# Design review: a nanobody against a Paenibacillus RQC-minor-1 family DNA-binding protein

The surface this nanobody covers on the Paenibacillus RQC-minor-1 family DNA-binding protein is mostly helical, with aromatic side chains lying beside acidic and basic ones. The starting design meets it with its three CDR loops and part of its framework.

Target sequence: MKKRIKPLPDPELRAILRAADDIIAEGGRTLLSKILKGSKERKLLELGLDRNPSYGYYKDLTLEQIMDKVDHMIRTGFLETELNGKLPTIIFTPRGWAIERERRAEEFVQEWDRWLENNVTPLNMEYLKDGIGA

Starting nanobody, the first lead: QVQLQESGGGSVQPGGSLTLSCAASGYYFSSNIVGWFRQAPGKENEGVAAIDQRYEIFTYADSVKGRFTISRDNAKDTVYLRMNSLKPEDTAIYYCASMGRRRASFSESDYWGQGTQVTVSS

Modelled complex:
């Protein structure tokens, strides 16, 4: 009988997956933990990672405690690391991907509908509408 | 700094096929949604198809369902729009667009290509 390791509670699990989404194959455990901490590090802010919906989800935890949460996601099979050249980066496992995809599918339909309603006149397209449709 | 370049436009007869390509450059964060839009002369911009590249989620306008297929080549950071059974009403400038890597708002982070002409006429 292999030892059973329980996943994090559903709200935490989903928050971590959402934070990881912005750095898949591009950032590692430390960057993910800094997003979840709400770090104001200059590089994080320049990349716009403070706009991630899970930014600062664990603001009241230490970075070490957050790293333990991220490592737990790896141990329970929602995230994994891969080598992309010099440093390991975070990717979804199939299990983690499926959970985040479920939420993204609903949001995608809502965002698509909003985009159609609001993008009738995007800033870049106003020049083209005047030149084409006038 | 995302840059998008459309290609593959041209002239075809009704019933013909074309495949459009949208190649992204300078872009590394891959959570974007890519959409195809078109504008015919004297008409408003309309959405055609969209893909969430990471999650392989697809949406189509009713006017193109069953005729157009959006797809992605993971190795090339390229999104395709395969257009079959083309009709004169498909004549338009086609634009690809990428919704920004941040989730707060689609409209604030949009990137657009310069467009490629598709003409369907006998």
């Amino acid at each position: 009988m292999k030892k059973r390791i329980k996943p994090l509670p559903d709200p935490e699990l989903r928050a971590i997956l959402r934070a990881a989404d912005d750095i898949i194959a591009e950032g590692g455990r430390t960057l993910l933990s800094k997003i979840l901490k709400g770090s104001k590090e200059r590089k994080l802010l320049e990349l716009g990672l403070d706009r991630n919906p899970s930014y600062g989800y664990y603001k009241d935890l230490t970075l070490e405690q957050i790293m333990d949460k991220v490592d737990h996601m790896i141990r329970t099979g929602f995230l994994e690391t891969e080598l992309n050249g010099k440093l390991p980066t975070i990717i979804f496992t199939p299990r983690g991907w499926a959970i985040e995809r479920e939420r993204r599918a609903e949001e995608f339909v809502q965002e698509w509908d909003r985009w159609l309603e609001n993008n009738v006149t995007p800033l870049n397209m106003e020049y083209l509408k005047d030149g084409i449709g006038a | 700094q995302v840059q998008l370049q459309e290609s593959g436009g041209g002239s075809v007869q009704p019933g013909g096929s074309l495949t459009l390509s949208c190649a992204a450059s300078g872009y590394y964060f891959s959570s974007n949604i890519v959409g195809w839009f078109r504008q015919a002369p004297g008409k408003e911009n309309e959405g055609v198809a969209a893909i969430d590249q990471r999650y392989e989620i697809f949406t189509y306008a009713d006017s193109v369902k069953g005729r157009f297929t959006i797809s992605r080549d993971n190795a090339k950071d390229t999104v395709y729009l395969r257009m079959n059974s083309l009709k004169p009403e498909d004549t338009a400038i086609y634009y690809c667009a990428s919704m920004g890597r941040r989730r707060a708002s689609f409209s604030e982070s949009d990137y657009w290509g310069q467009g490629t002409q598709v003409t369907v006429s006998s």

All structures and outcomes here are computed predictions, and none is an experimental measurement. Residues are numbered sequentially along each chain, without an antibody numbering scheme.

## 1. R101M

R101M ranks lower than the starting design. Binder Arg101, in CDR3, only grazes target Asp22. Methionine instead lies against target Glu107, Phe108 and Glu111, but the binder moves and its framework Trp112 leaves target Pro122. The new packing apparently does not make up for what arginine offers.

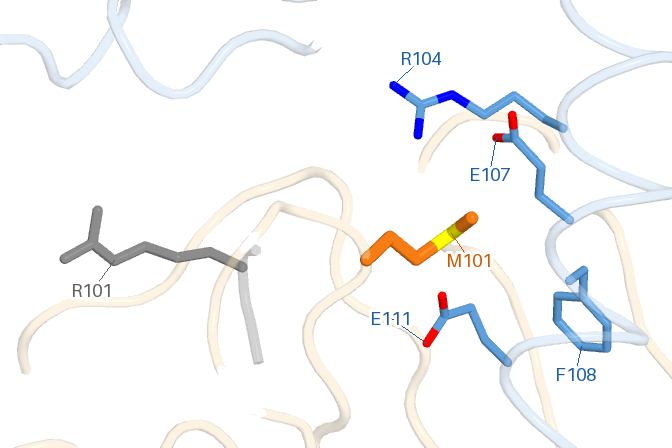
R101M near target Arg104, Glu107, Phe108 and Glu111, with the old side chain gray, the new one orange and target residues blue. Throughout, dashed lines are the polar contacts of just the one model drawn; the text counts only contacts that most of the models share.

## 2. Y28T

Y28T ranks level with the current lead and is not kept. The CDR1 tyrosine brushes target Glu26, while threonine makes no lasting contact. The pose changes and binder Trp112 again loses target Pro122, suggesting that neither contact matters much.

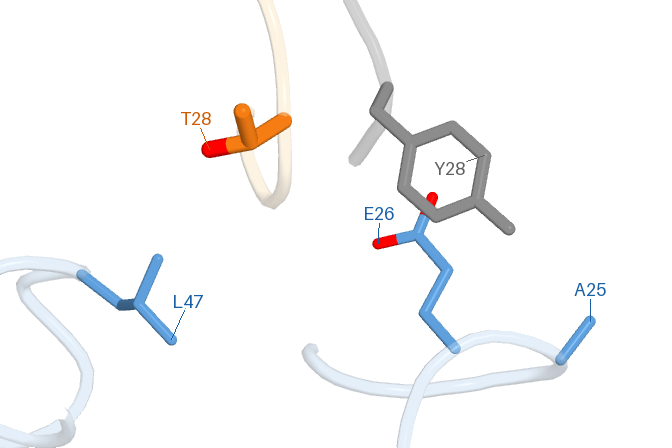
Y28T beside target Ala25, Glu26 and Leu47.

## 3. Y55N

With Y55N the ranking is about unchanged, so the lead stays. In CDR2, Tyr55 hydrogen-bonds to target Asp21 and nestles among target Phe92, Trp97, Glu100, Arg101 and Arg104. Asparagine holds none of these, and its neighbors lose backbone hydrogen bonds. The repositioned binder may compensate through CDR1, where Tyr28 reaches target Gly48 and Arg51, and Ile33 reaches target Glu107.

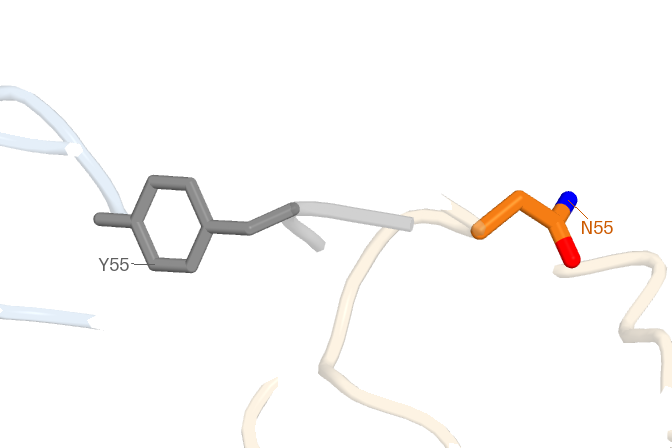
Y55N, with no target residue near enough to draw.

## 4. F106I

F106I ranks about the same as the lead and is set aside. Phe106 in CDR3 rests against target Glu111, a contact the smaller isoleucine loses. Framework Glu44 gains a hydrogen bond to target Asn119, which may balance the loss.

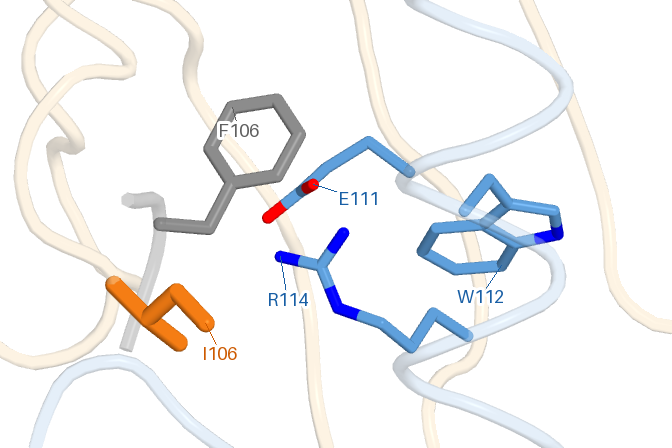
F106I with target Glu111, Trp112 and Arg114.

## 5. G35L and I57W

Together, G35L and I57W rank far lower. In the lead, Gly35 of CDR1 just reaches target Trp115, and Ile57 of CDR2 fits against target Arg101, Arg104, Ala105 and Phe108. The mutant cannot be placed reliably on the target. Both mutations add bulk, so crowding is plausible, but neither can be singled out.

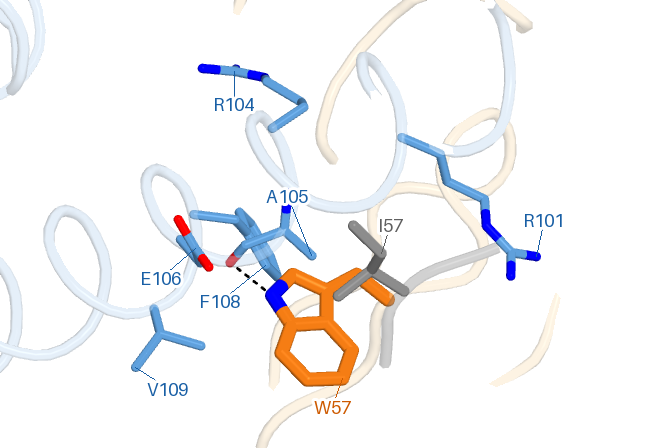
I57W among target Arg101, Arg104, Ala105 and Phe108.

## 6. F29L

F29L ranks lower than the current lead. Neither side chain at this CDR1 position has a stable contact with the target. The binder nevertheless shifts, costing its Arg54 a backbone hydrogen bond to target Trp97 and its Ile57 a contact with target Arg101. The effect is probably indirect.

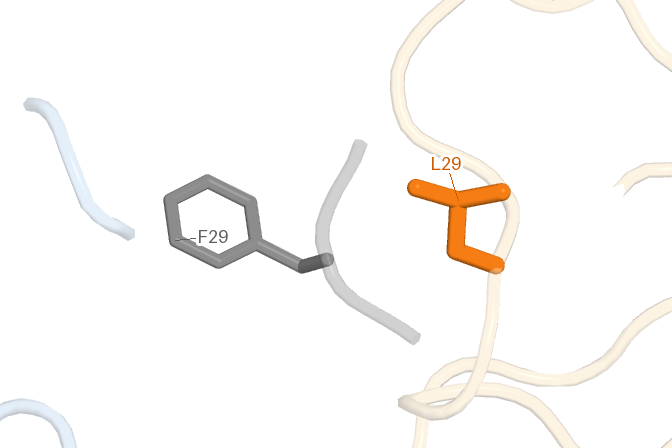
F29L, with no target residue in drawing range.

## 7. R54H

The R54H design ranks far lower. Arg54 in CDR2 forms a salt bridge with target Asp21 and hydrogen-bonds to that residue's backbone, while its own backbone bonds to target Trp97. With histidine, no dependable pose emerges. Being shorter and mostly neutral, histidine probably cannot reproduce the grip on the aspartate.

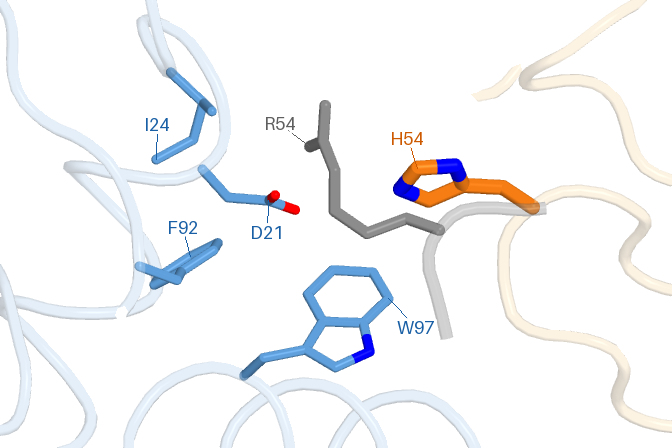
R54H with target Asp21, Ile24, Phe92 and Trp97.

## 8. R101G

R101G lowers the ranking. Glycine gives up the CDR3 arginine's faint contact with target Asp22. In the altered pose, binder Arg103 meets that aspartate, but CDR2 loses contacts with target Phe92, Trp97 and Arg101. Since methionine also ranks lower, positive charge may be what this position contributes.

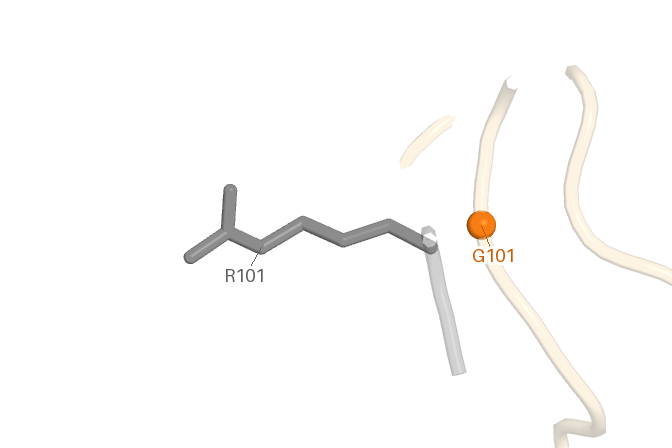
R101G, with the target too distant to show.

## 9. F29T

F29T leaves the ranking about where it was and is not adopted. Like phenylalanine, threonine has no steady partner on the target. Binder Trp112 trades target Pro122 for Tyr127, and binder Met99 leaves target Trp115. The contacts do not explain why CDR1 tolerates threonine here better than leucine.

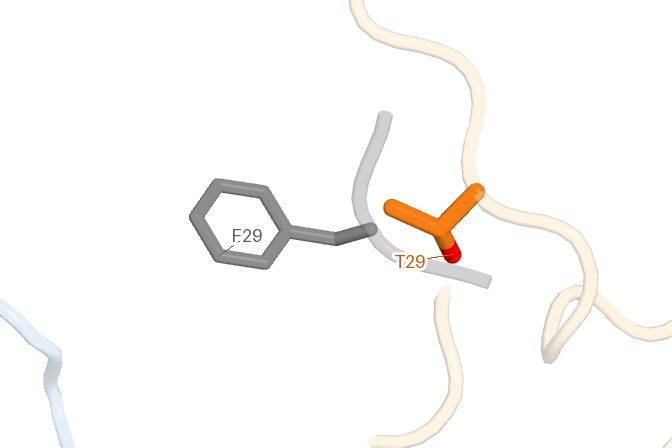
F29T, without any target residue close enough to appear.

## 10. R103F and D110I

The combination of R103F and D110I ranks higher and becomes the current lead. Both sit in CDR3. Arg103 has no persistent contact, whereas Phe103 settles against target Phe108, Glu111, Trp112 and Trp115, a largely aromatic patch suited to a nonpolar ring. Ile110 loses the aspartate's hydrogen bond to target Asn119.

As the pose adjusts, binder Glu44 bonds to that asparagine and binder Arg101 forms a salt bridge with target Asp22. The new ring is a tempting explanation, but neither mutation is tested alone.

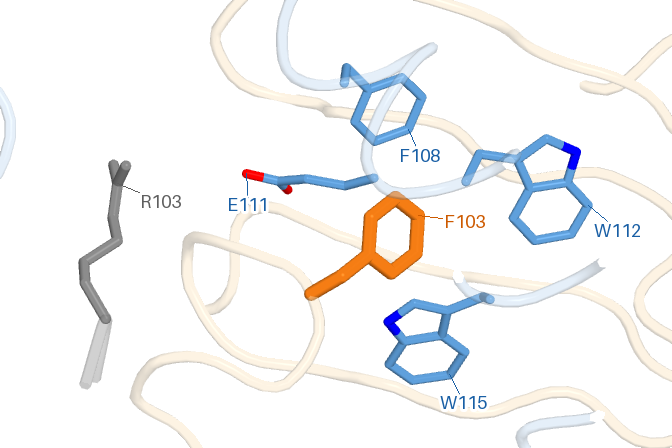
R103F with target Phe108, Glu111, Trp112 and Trp115.

## 11. Y55S and T59S

Y55S with T59S ranks far lower than the new lead. Within CDR2, Ser59 preserves threonine's contacts with target Phe108 and Trp112, but Ser55 loses the tyrosine's whole network. The binder shifts, bringing CDR1 onto target Glu26 and Leu47. Losing the ring may contribute, yet Y55N is tolerated in the starting design, so the second mutation or the changed CDR3 could also matter.

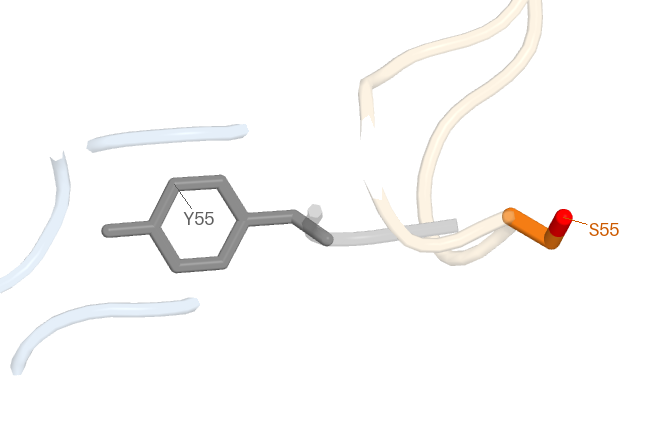
Y55S, with no target residue close enough to include.

## 12. F106P

F106P ranks higher and is carried forward. In this background, neither phenylalanine nor proline at 106 holds a target contact, and binder Glu44 loses its bond to target Asn119. The contacts do not account for the gain. Proline may favor a useful CDR3 shape by restricting the backbone more than isoleucine can.

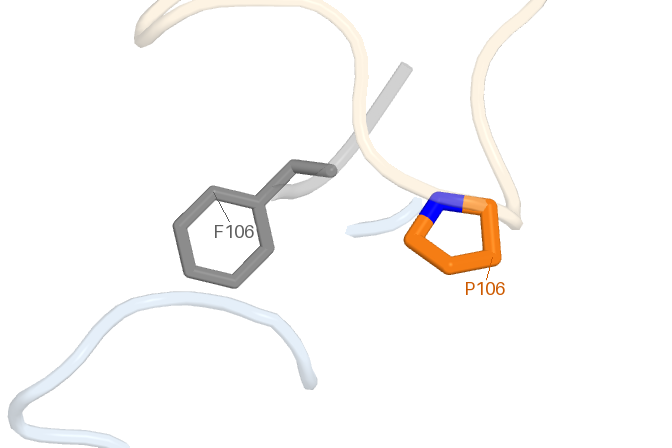
F106P, with no nearby target residue to draw.

## 13. M99V

M99V ranks lower than the current lead. Both side chains at this CDR3 position touch target Trp115, so no lost contact explains the result. The longer, flexible methionine may fit the indole ring better than branched valine.

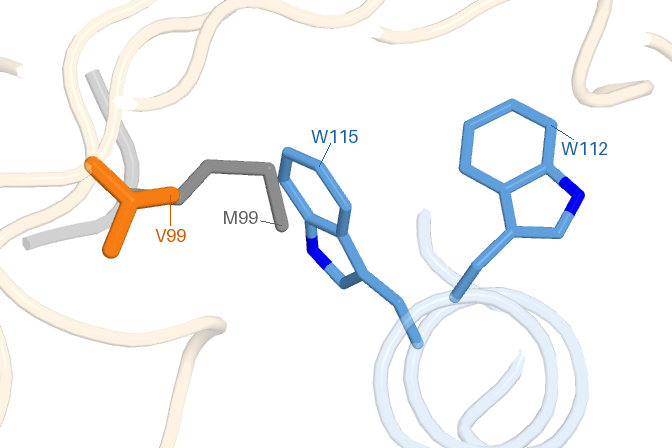
M99V beside target Trp112 and Trp115.

## 14. D52S and M99V

Pairing D52S with M99V sends the ranking far lower. In the lead, Asp52 of CDR2 forms a salt bridge with target Arg104 and touches target Phe108, while Met99 meets target Trp115. The double mutant has no trustworthy pose. Because M99V alone costs less, losing the aspartate and its charge pair likely adds to the damage.

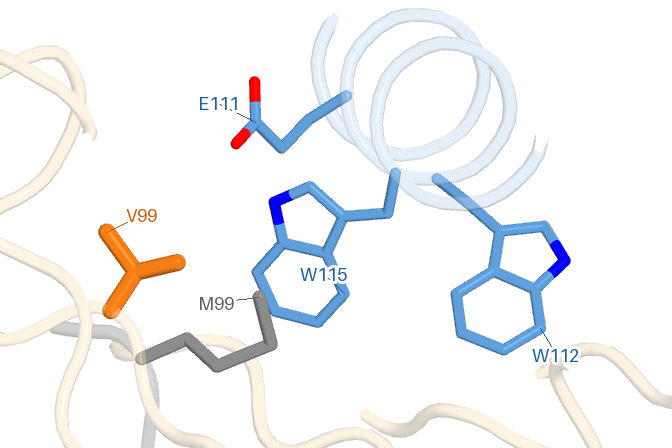
M99V with target Glu111, Trp112 and Trp115.

## 15. I57M

With I57M, the design ranks lower. Methionine keeps this CDR2 position against target Arg104, Ala105 and Phe108 but lets go of target Arg101. The pose moves, breaking the salt bridges of binder Asp52 and Arg101 and putting the latter near positively charged target Arg104. Compact isoleucine may hold the loop in better register.

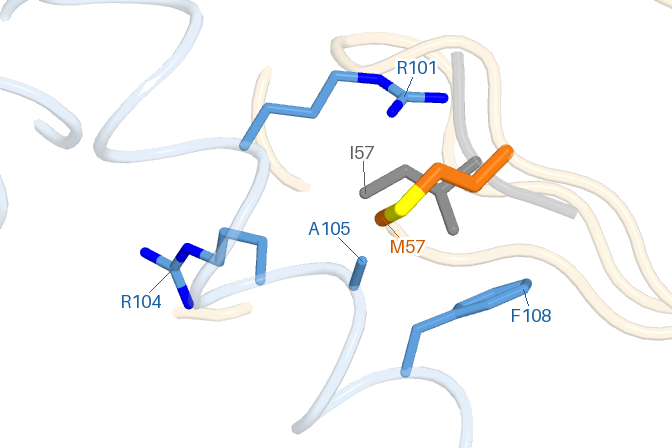
I57M among target Arg101, Arg104, Ala105 and Phe108.

## 16. R102Q

R102Q also ranks lower. Arg102 in CDR3 forms salt bridges with target Asp21 and Asp22, although it sits near target Arg18 and Arg104. Neutral glutamine only skims Asp21. The lost attraction seems to outweigh any relief from repulsion.

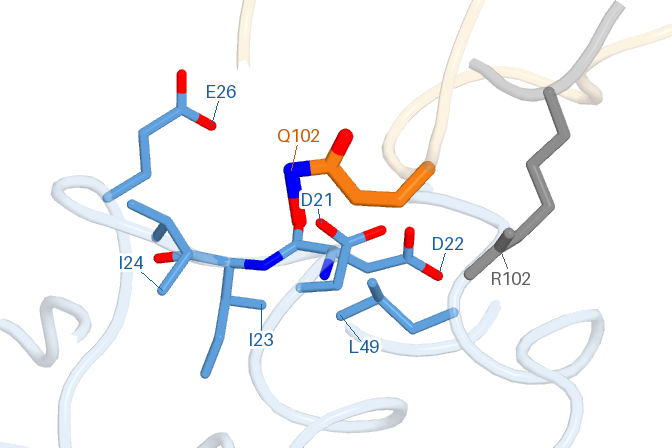
R102Q near target Asp21, Asp22, Ile24 and Glu26.

## 17. A104P

A104P ranks higher and takes over as the lead. Ala104 in CDR3 scarcely reaches target Trp115, whereas proline lies against it and makes a backbone hydrogen bond to it. Proline's rigidity may hold its carbonyl in position for that bond. In the shifted pose, binder Thr59 reaches target Val109, binder Glu108 pairs with target Arg51, and binder Arg101 switches from target Asp22 to Asp21.

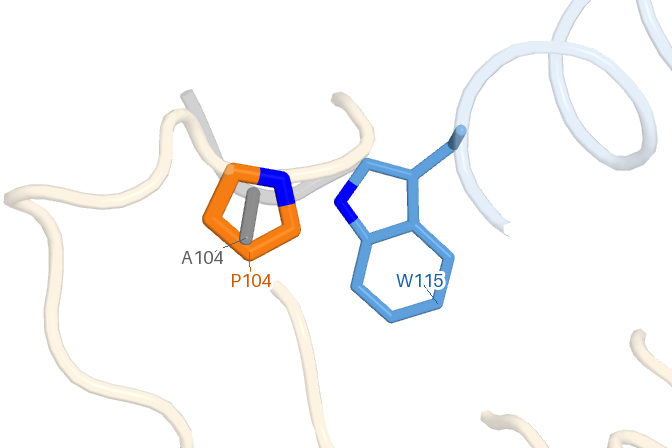
A104P beside target Trp115.

## What the target wants

The best design carries R103F, A104P, F106P and D110I, all in CDR3. It ranks far higher than the start, and its interface is confidently predicted.

Final sequence: QVQLQESGGGSVQPGGSLTLSCAASGYYFSSNIVGWFRQAPGKENEGVAAIDQRYEIFTYADSVKGRFTISRDNAKDTVYLRMNSLKPEDTAIYYCASMGRRFPSPSESIYWGQGTQVTVSS

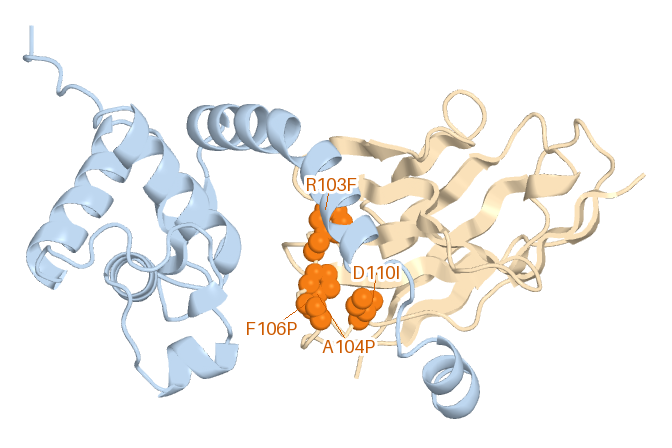
The final complex, with the target pale blue, the binder pale orange and side chains that differ from the start as orange spheres.

The predictions favor nonpolar cover for target Phe108, Trp112 and Trp115. Binder Phe103 spans all three, while Met99, Pro104 and, in the final pose, Ile110 surround Trp115. Prolines at binder positions 104 and 106 each improve the ranking, possibly by stiffening CDR3.

Around that patch, they favor complementary charges: arginines at binder positions 54, 101 and 102 facing target Asp21 and Asp22, and aspartate at 52 facing target Arg104. Isoleucine is the preferred residue among those tried at binder position 57. Binder Tyr55 makes broad contacts and is sensible to retain, though the starting design tolerates asparagine there.

For predicted binding, the changes to avoid are removing those charges, shortening binder Met99 to valine, enlarging binder positions 35 and 57 together, and placing serines at both 55 and 59.